Q: A proline in a surface loop lies amid the site for this 72-residue minibinder, whose target is the pectin degradation protein KdgF.

The target sequence is: MRRYFIDDETPWEELGDGIKRKIITWSDDLMMVCVHFAKGAIGTPHKHDIHDQIAYVAAGSFEVVIEGEKRILKTGDAYMAVKNEMHGVVSLEEGSVLIDTFSPKRADFL

The starting binder is: SDDADESADFYRKVAKTYSDRALADPGASPARKQRLLDHALSAVKFARENGNDDLGDELMGVAEDAFPDLLN

Modelled complex:
Amino acid sequence: MRRYFIDDETPWEELGDGIKRKIITWSDDLMMVCVHFAKGAIGTPHKHDIHDQIAYVAAGSFEVVIEGEKRILKTGDAYMAVKNEMHGVVSLEEGSVLIDTFSPKRADFL
Amino acid sequence: SDDADESADFYRKVAKTYSDRALADPGASPARKQRLLDHALSAVKFARENGNDDLGDELMGVAEDAFPDLLN
């Protein structure tokens, strides 16, 4: 469990292919993650067996696909993907940022 | 179908992006080529799961052209 996140004290984790991540805070039941995307970087389509997810667009814009529906989301917009829903994104601008929240926590990130 | 597949362009972009990266880097490591292929194949999988088998076949053809040593 982490109570505080200090951004400038937390290094980025490079995930490759234009994506990097910081784990913000978590408990057993909740996790928040910051994900930074280069322009054209892809959050490859996938689904989660046990997690609901909210993603908030903190910077830039994304093409978002959820269960066969597509929308353009810009800064201030968000999406929900519940368990077993396919979702994927394409970053439309350099430095686009998603703030991802998972319930329960993504223990695989730790 | 009567409903437009709003995700079709997204899956084309995914498959094409990763296939083009593979074609642009013929010296990529086997591990990197496998990661690029896995990403391209996710687009095929979810296009088919969304009920668009014709798109799935189209995107599989794109991947087969880009990853001949892994798929052919």
């Amino acid at each position: 469990m982490r109570r505080y996140f200090i951004d400038d004290e937390t290094p980025w984790e490079e995930l490759g292919d234009g994506i990097k991540r910081k784990i913000i805070t978590w408990s057993d039941d909740l996790m928040m993650v910051c994900v930074h995307f280069a322009k054209g970087a892809i959050g490859t389509p996938h689904k989660h067996d046990i997690h609901d997810q909210i993603a908030y667009v903190a910077a830039g814009s994304f093409e978002v696909v959820i269960e066969g529906e597509k929308r353009i989301l810009k800064t201030g917009d968000a999406y929900m993907a519940v368990k077993n829903e396919m979702h994927g994104v394409v970053s439309l601008e350099e430095g686009s940022v998603l703030i991802d929240t998972f319930s329960p926590k993504r223990a695989d990130f730790l | 179908s009567d409903d437009a597949d709003e995700s079709a362009d997204f899956y084309r972009k995914v498959a094409k992006t990763y296939s083009d990266r593979a074609l642009a880097d013929p010296g990529a490591s086997p591990a990197r080529k496998q990661r690029l292929l896995d990403h391209a194949l996710s687009a095929v999988k979810f296009a088919r799961e969304n009920g668009n088998d014709d798109l799935g076949d189209e995107l599989m053809g794109v991947a087969e052209d880009a990853f001949p040593d892994l798929l052919n």

What kind of evidence is there?

A: Every structure and outcome here is a computed prediction, with no binding measurement behind it. The binder lays its first two helices over the target's Pro45 and the nearby strands and loops. Each round alters the best design so far and is compared with it.

Q: What does S7V do in the first round?

A: The binder's Ser7, in helix 1, rests against the target's Val65 and Gly68. With valine, the modelled interaction gets much stronger, and the change is kept. Val7 also reaches the target's Glu69, while the binder's Glu6 meets the target's Lys70. A nonpolar side chain probably suits the neighbouring valine better than a hydroxyl does.

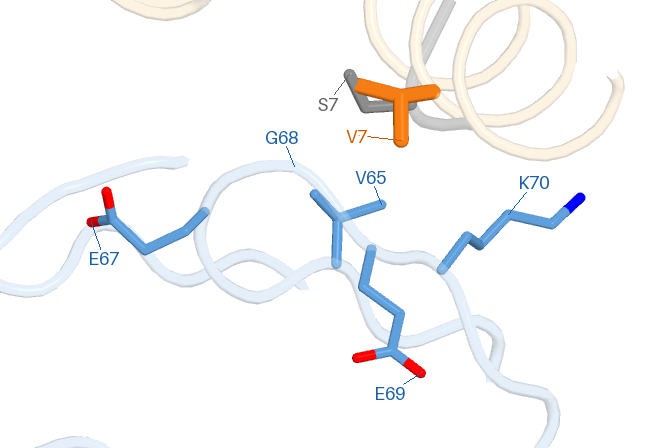
S7V, with the old side chain gray, the new one orange, and target residues including Val65, Gly68 and Glu69 blue. Here and below, any dashes link polar atoms that lie close in one sampled model; some don't hold up in repeat predictions, and the text doesn't count them.

Q: What about A4Y/R21L?

A: In helix 1, Ala4 has no lasting target contact, while Arg21 forms a salt bridge with the target's Asp17. The pair is expected to hurt and is dropped. Tyr4 finds no partner, Leu21 only grazes Asp17, and Val7 loses the target's Val65. The missing salt bridge is a plausible cause, but neither change is tested alone.

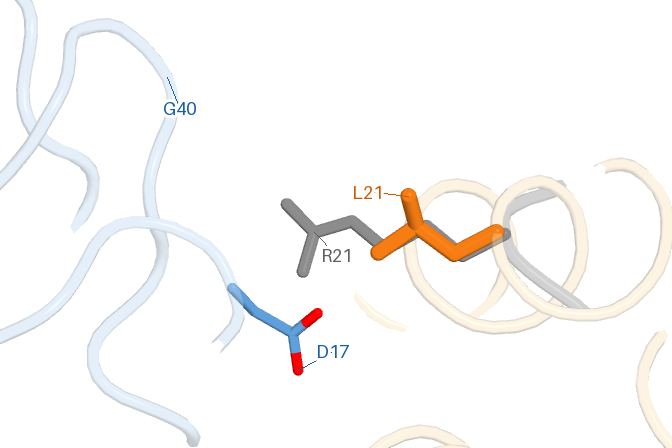
R21L beside the target's Asp17 and Gly40.

Q: And Y11F/Y18F?

A: Both are in helix 1. Tyr11 lies against the target's Pro45 and Met86; Tyr18 touches the target's Ile42 and hydrogen-bonds to its Thr44. This variant is superior by the score, so both changes stay. Phe11 keeps the same partners, and Phe18 trades the hydrogen bond for packing against the target's Asp17 and Thr44 as well as Ile42. The surface may prefer less polar rings, though the credit cannot be divided.

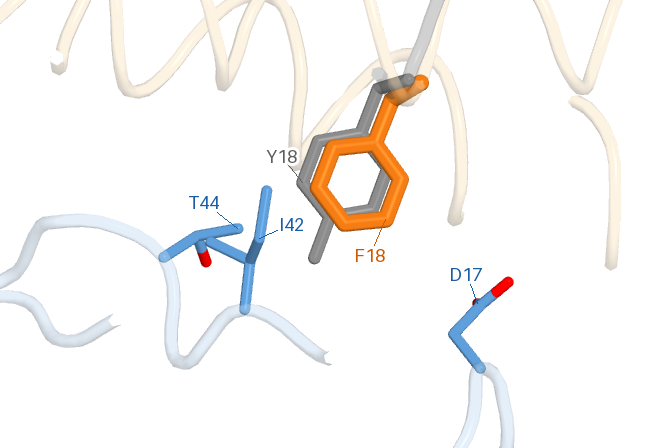
Y18F with the target's Asp17, Ile42 and Thr44.

Q: How does R32V fare?

A: Arg32, in helix 2, also makes a salt bridge to the target's Asp17. The prediction is essentially unchanged, and arginine stays. Val32 has no stable contact with the target, so this bridge seems dispensable, perhaps because the binder's Arg21 already pairs with that charge.

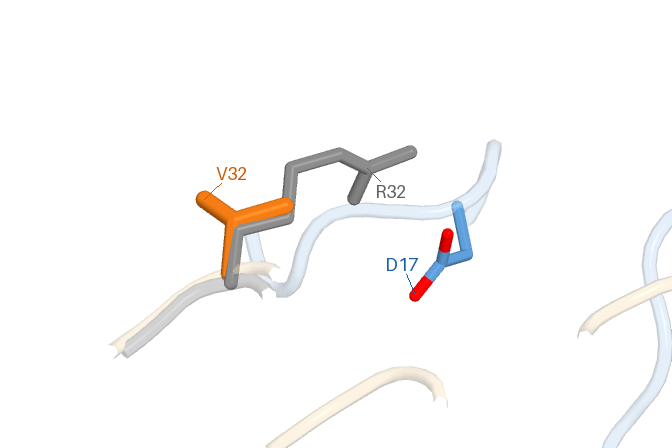
R32V near the target's Asp17.

Q: What happens with V14F?

A: Val14, in helix 1, sits against the target's Thr44 and Pro45. By the model, the variant is far less likely to bind, and it is set aside. The binder cannot be placed reliably, so there are no new contacts to describe. Presumably the ring is too large for the space valine fills.

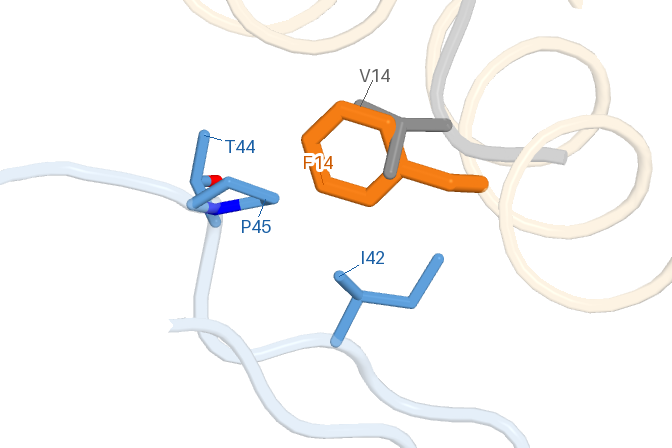
V14F with the target's Ile42, Thr44 and Pro45.

Q: What does F11W do?

A: The binder's Phe11 covers the target's Pro45 and Met86. Tryptophan is expected to hurt badly, so phenylalanine remains. Trp11 touches the same pair, but other contacts rearrange: the binder's Phe18 and Ser42 lose the target's Thr44 and Pro45, respectively, while helix 1 gains some strand contacts. The larger ring may disturb how the binder sits on the loop.

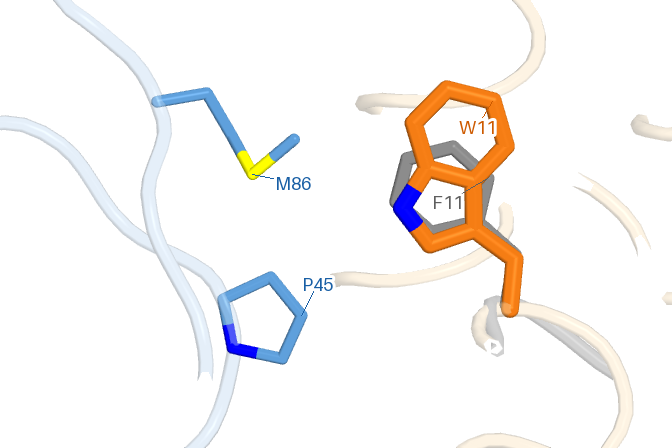
F11W against the target's Pro45 and Met86.

Q: And L36Q?

A: Leu36, in helix 2, only brushes the target's Asp17. The modelled interaction gets weaker, and the change is dropped. Gln36 makes equally little contact, so the interface offers little explanation, although the binder's Ser42 comes off the target's Pro45.

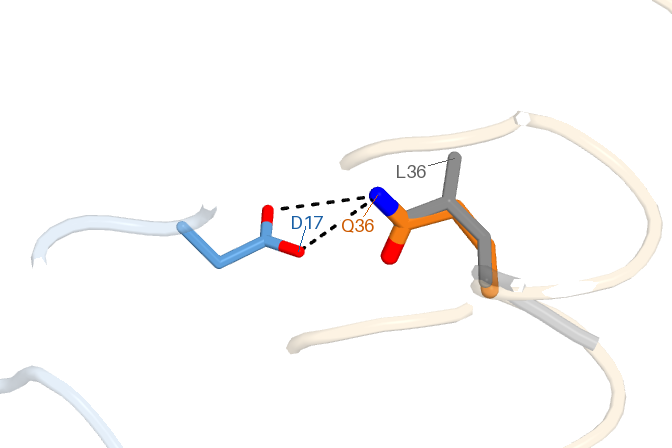
L36Q near the target's Asp17.

Q: What comes of F46L?

A: Phe46, in helix 2, spans the target's Pro45, His46, Lys47 and Met86. The leucine variant is far inferior by the score and is discarded. Leu46 reaches only Pro45 and Met86, which suggests that the broad ring covers a stretch of loop that a shorter, branched side chain cannot.

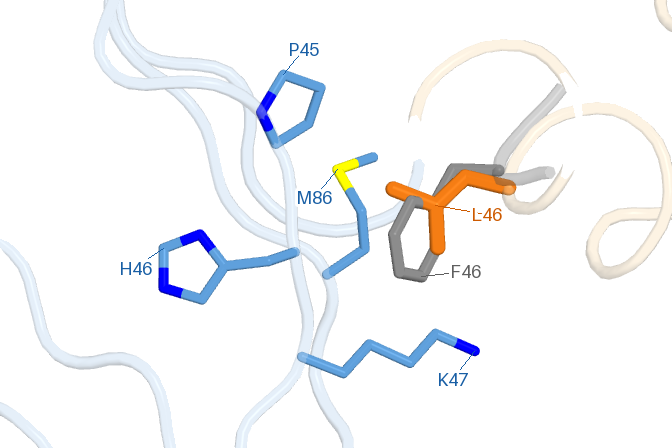
F46L with the target's Pro45, His46, Lys47 and Met86.

Q: How about L36Y?

A: The binder's Leu36 again starts in faint contact with the target's Asp17. Tyrosine makes the modelled interaction much weaker, so leucine stays. Tyr36 hardly meets the target, and the binder's Phe18 loses the target's Asp17 and Thr44. The added bulk may act indirectly, by unsettling its neighbours.

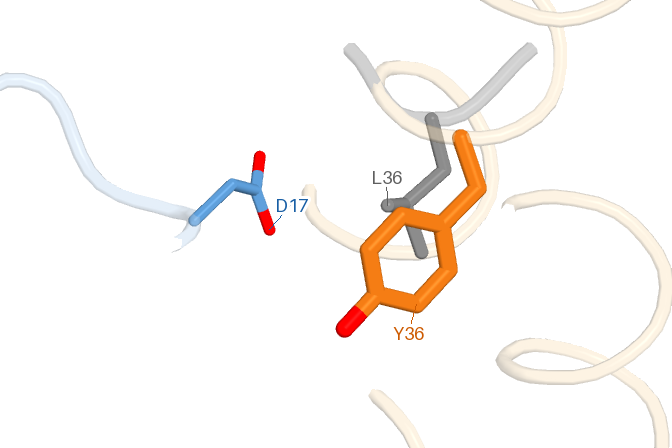
L36Y beside the target's Asp17.

Q: What does N50L do?

A: Asn50, in helix 2, skims the target's Glu67 and Gly68. This change is expected to help and is carried forward. Leu50 settles against Glu67, possibly using the carbon portion of that side chain, since even a charged residue offers some nonpolar surface. Leucine also favors a helix more than asparagine does, which may contribute.

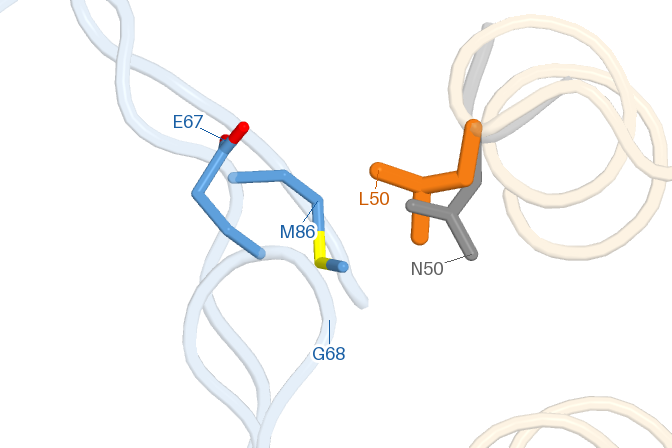
N50L with the target's Glu67, Gly68 and Met86.

Q: And the round with D3H/F11I?

A: Asp3, early in helix 1, just reaches the target's Gly68, while Phe11 rests on the target's Pro45 and Met86. The model makes this variant much less likely to bind, and neither change is kept. His3 meets the target's Glu69, but Ile11 has no steady partner, and the binder's Phe10 and Phe46 lose contacts along the proline loop. Removing the ring is the likelier cause, though this round cannot separate the two.

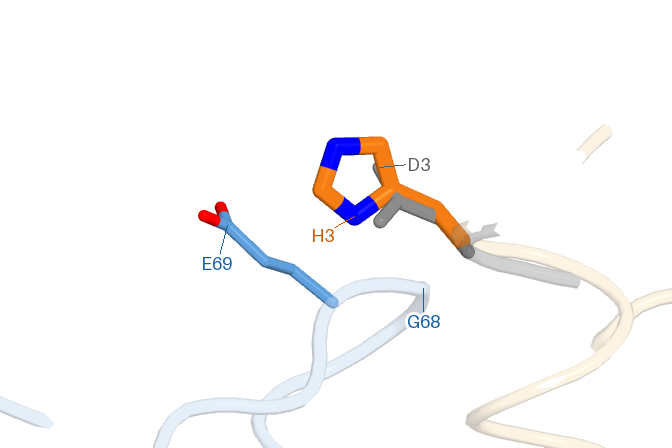
D3H near the target's Gly68 and Glu69.

Q: What about R21H?

A: The binder's Arg21 lies against the target's Asp17 and pairs with its charge. By the score the variant is about level, so the best design so far stands. His21 keeps the packing and hydrogen-bonds to Asp17, which may make up for the salt bridge.

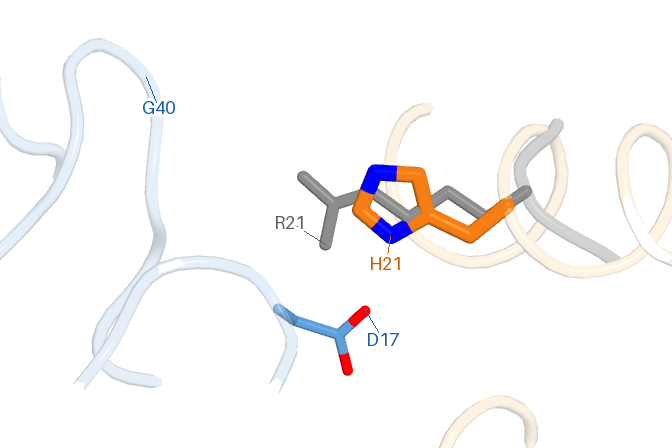
R21H with the target's Asp17 and Gly40.

Q: How does L36W turn out?

A: The binder's Leu36 still has only a glancing contact with the target's Asp17. Tryptophan is inferior by the score and is not adopted. Trp36 gains a hydrogen bond to Asp17, but the binder's Arg32 loses its salt bridge there and Arg21 its packing. Since glutamine and tyrosine are also predicted to hurt, leucine may help to hold the binder's own structure in place.

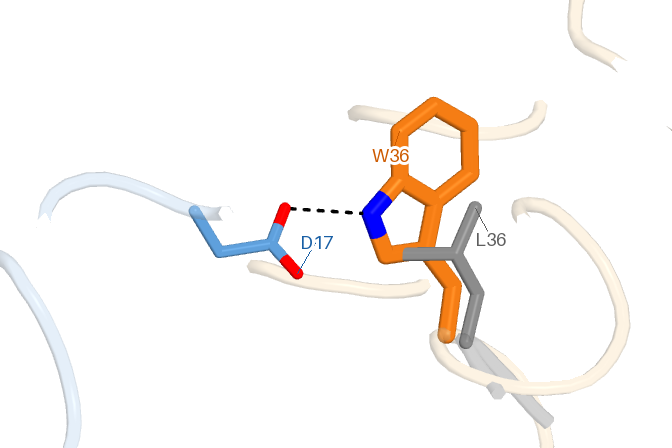
L36W next to the target's Asp17.

Q: What happens with R35Q?

A: Arg35, in helix 2, has no persistent contact with the target. With glutamine the design is more likely to bind, by the model, and becomes the best design so far. Gln35 lightly touches the target's Leu15 and Asp17. The binder's Phe18 and Ser42 regain the target's Thr44 and Pro45, while Phe10 and Val14 give up the target's Val89 and Ile42. The binder may sit better on the loop, but the contacts give no clear reason.

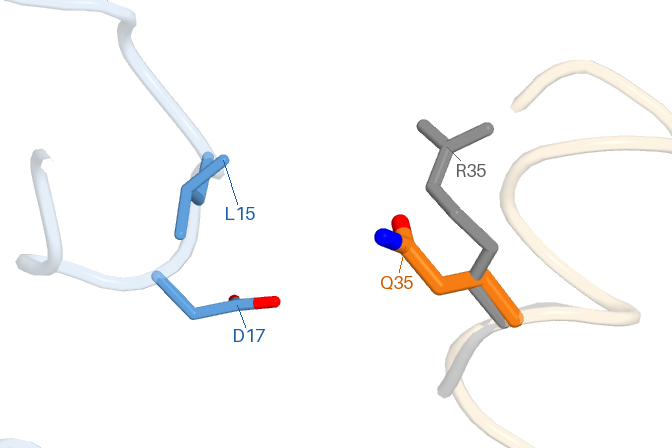
R35Q near the target's Leu15 and Asp17.

Q: And E49K?

A: Glu49, in helix 2, forms a salt bridge with the target's Lys47. Reversing the charge is expected neither to help nor to hurt, and glutamate stays. Lys49 still lies against Lys47. The bridge probably adds little, as is common where water competes for the charges.

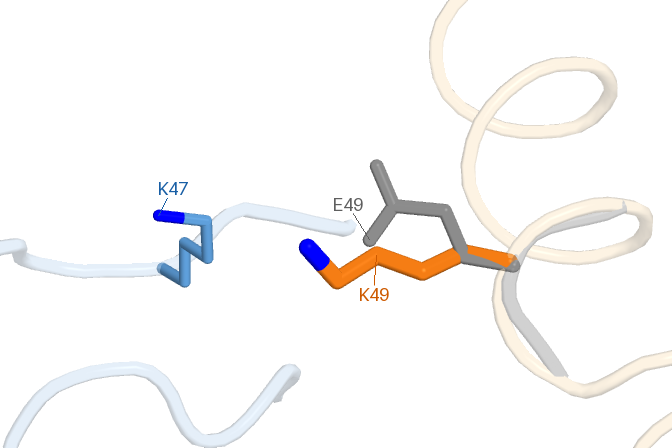
E49K beside the target's Lys47.

Q: What does F46M do?

A: The binder's Phe46 still contacts the target's Pro45, His46, Lys47 and Met86. The modelled interaction weakens, so the ring is retained. Methionine holds all of these but Lys47, and the binder's His39 loses its hydrogen bond to the target's Thr44. A flexible chain seems to replace the flat ring only in part.

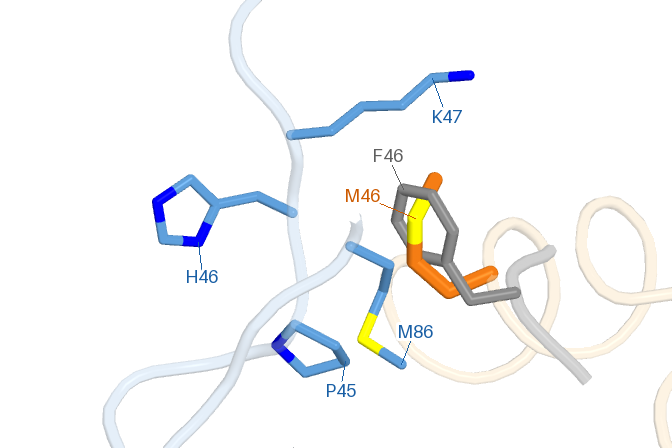
F46M against the target's Pro45, His46, Lys47 and Met86.

Q: How about F10I/R21H?

A: In helix 1, Phe10 lies across the target's Pro45, Val65, Gly88 and Val90, and Arg21 pairs with the target's Asp17. Together the changes are expected to hurt greatly, and both are dropped. The binder shifts, leaving Ile10 just grazing Val90 and His21 without a steady partner. R21H alone makes little difference in an earlier design, so the lost ring is the probable cause.

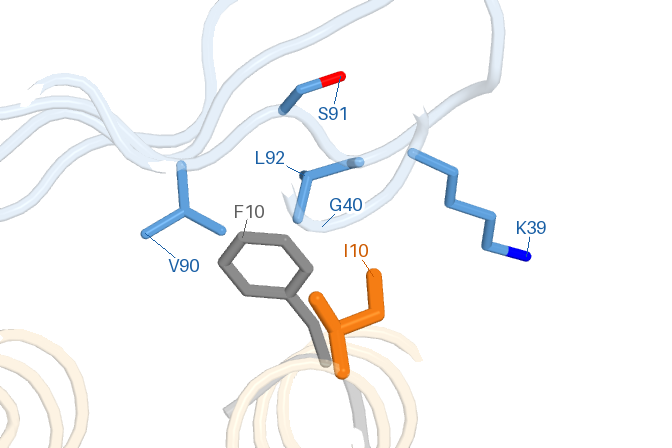
F10I, with the old binder laid onto the new pose, near target residues including Val90, Ser91 and Leu92.

Q: Which design comes out best overall?

A: The one carrying S7V/Y11F/Y18F/R35Q/N50L. It is far superior to the start by the score, and its interface is predicted with confidence.

Its sequence is: SDDADEVADFFRKVAKTFSDRALADPGASPARKQQLLDHALSAVKFARELGNDDLGDELMGVAEDAFPDLLN

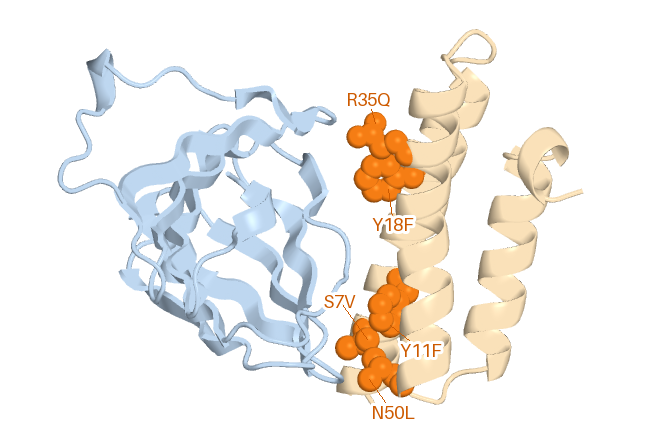
The whole final complex, with the target pale blue, the binder pale orange, and side chains that differ from the start as orange spheres.

Q: What does this target want from a binder?

A: The predictions favor a close nonpolar fit around the target's Pro45, Val65 and Met86, carried by phenylalanines at binder positions 10, 11 and 46 and compact valines at 7 and 14. Around that core they favor the binder's Leu50, Gln35 and Leu36, with Phe18 supported only in combination with Phe11. Salt bridges seem less important: those from binder positions 32 and 49 can each go, and either arginine or histidine at 21 can partner the target's Asp17. The predictions argue against extra bulk at binder positions 11 and 14, against giving up the core rings, and against polar or aromatic replacements for Leu36, even one that adds a hydrogen bond.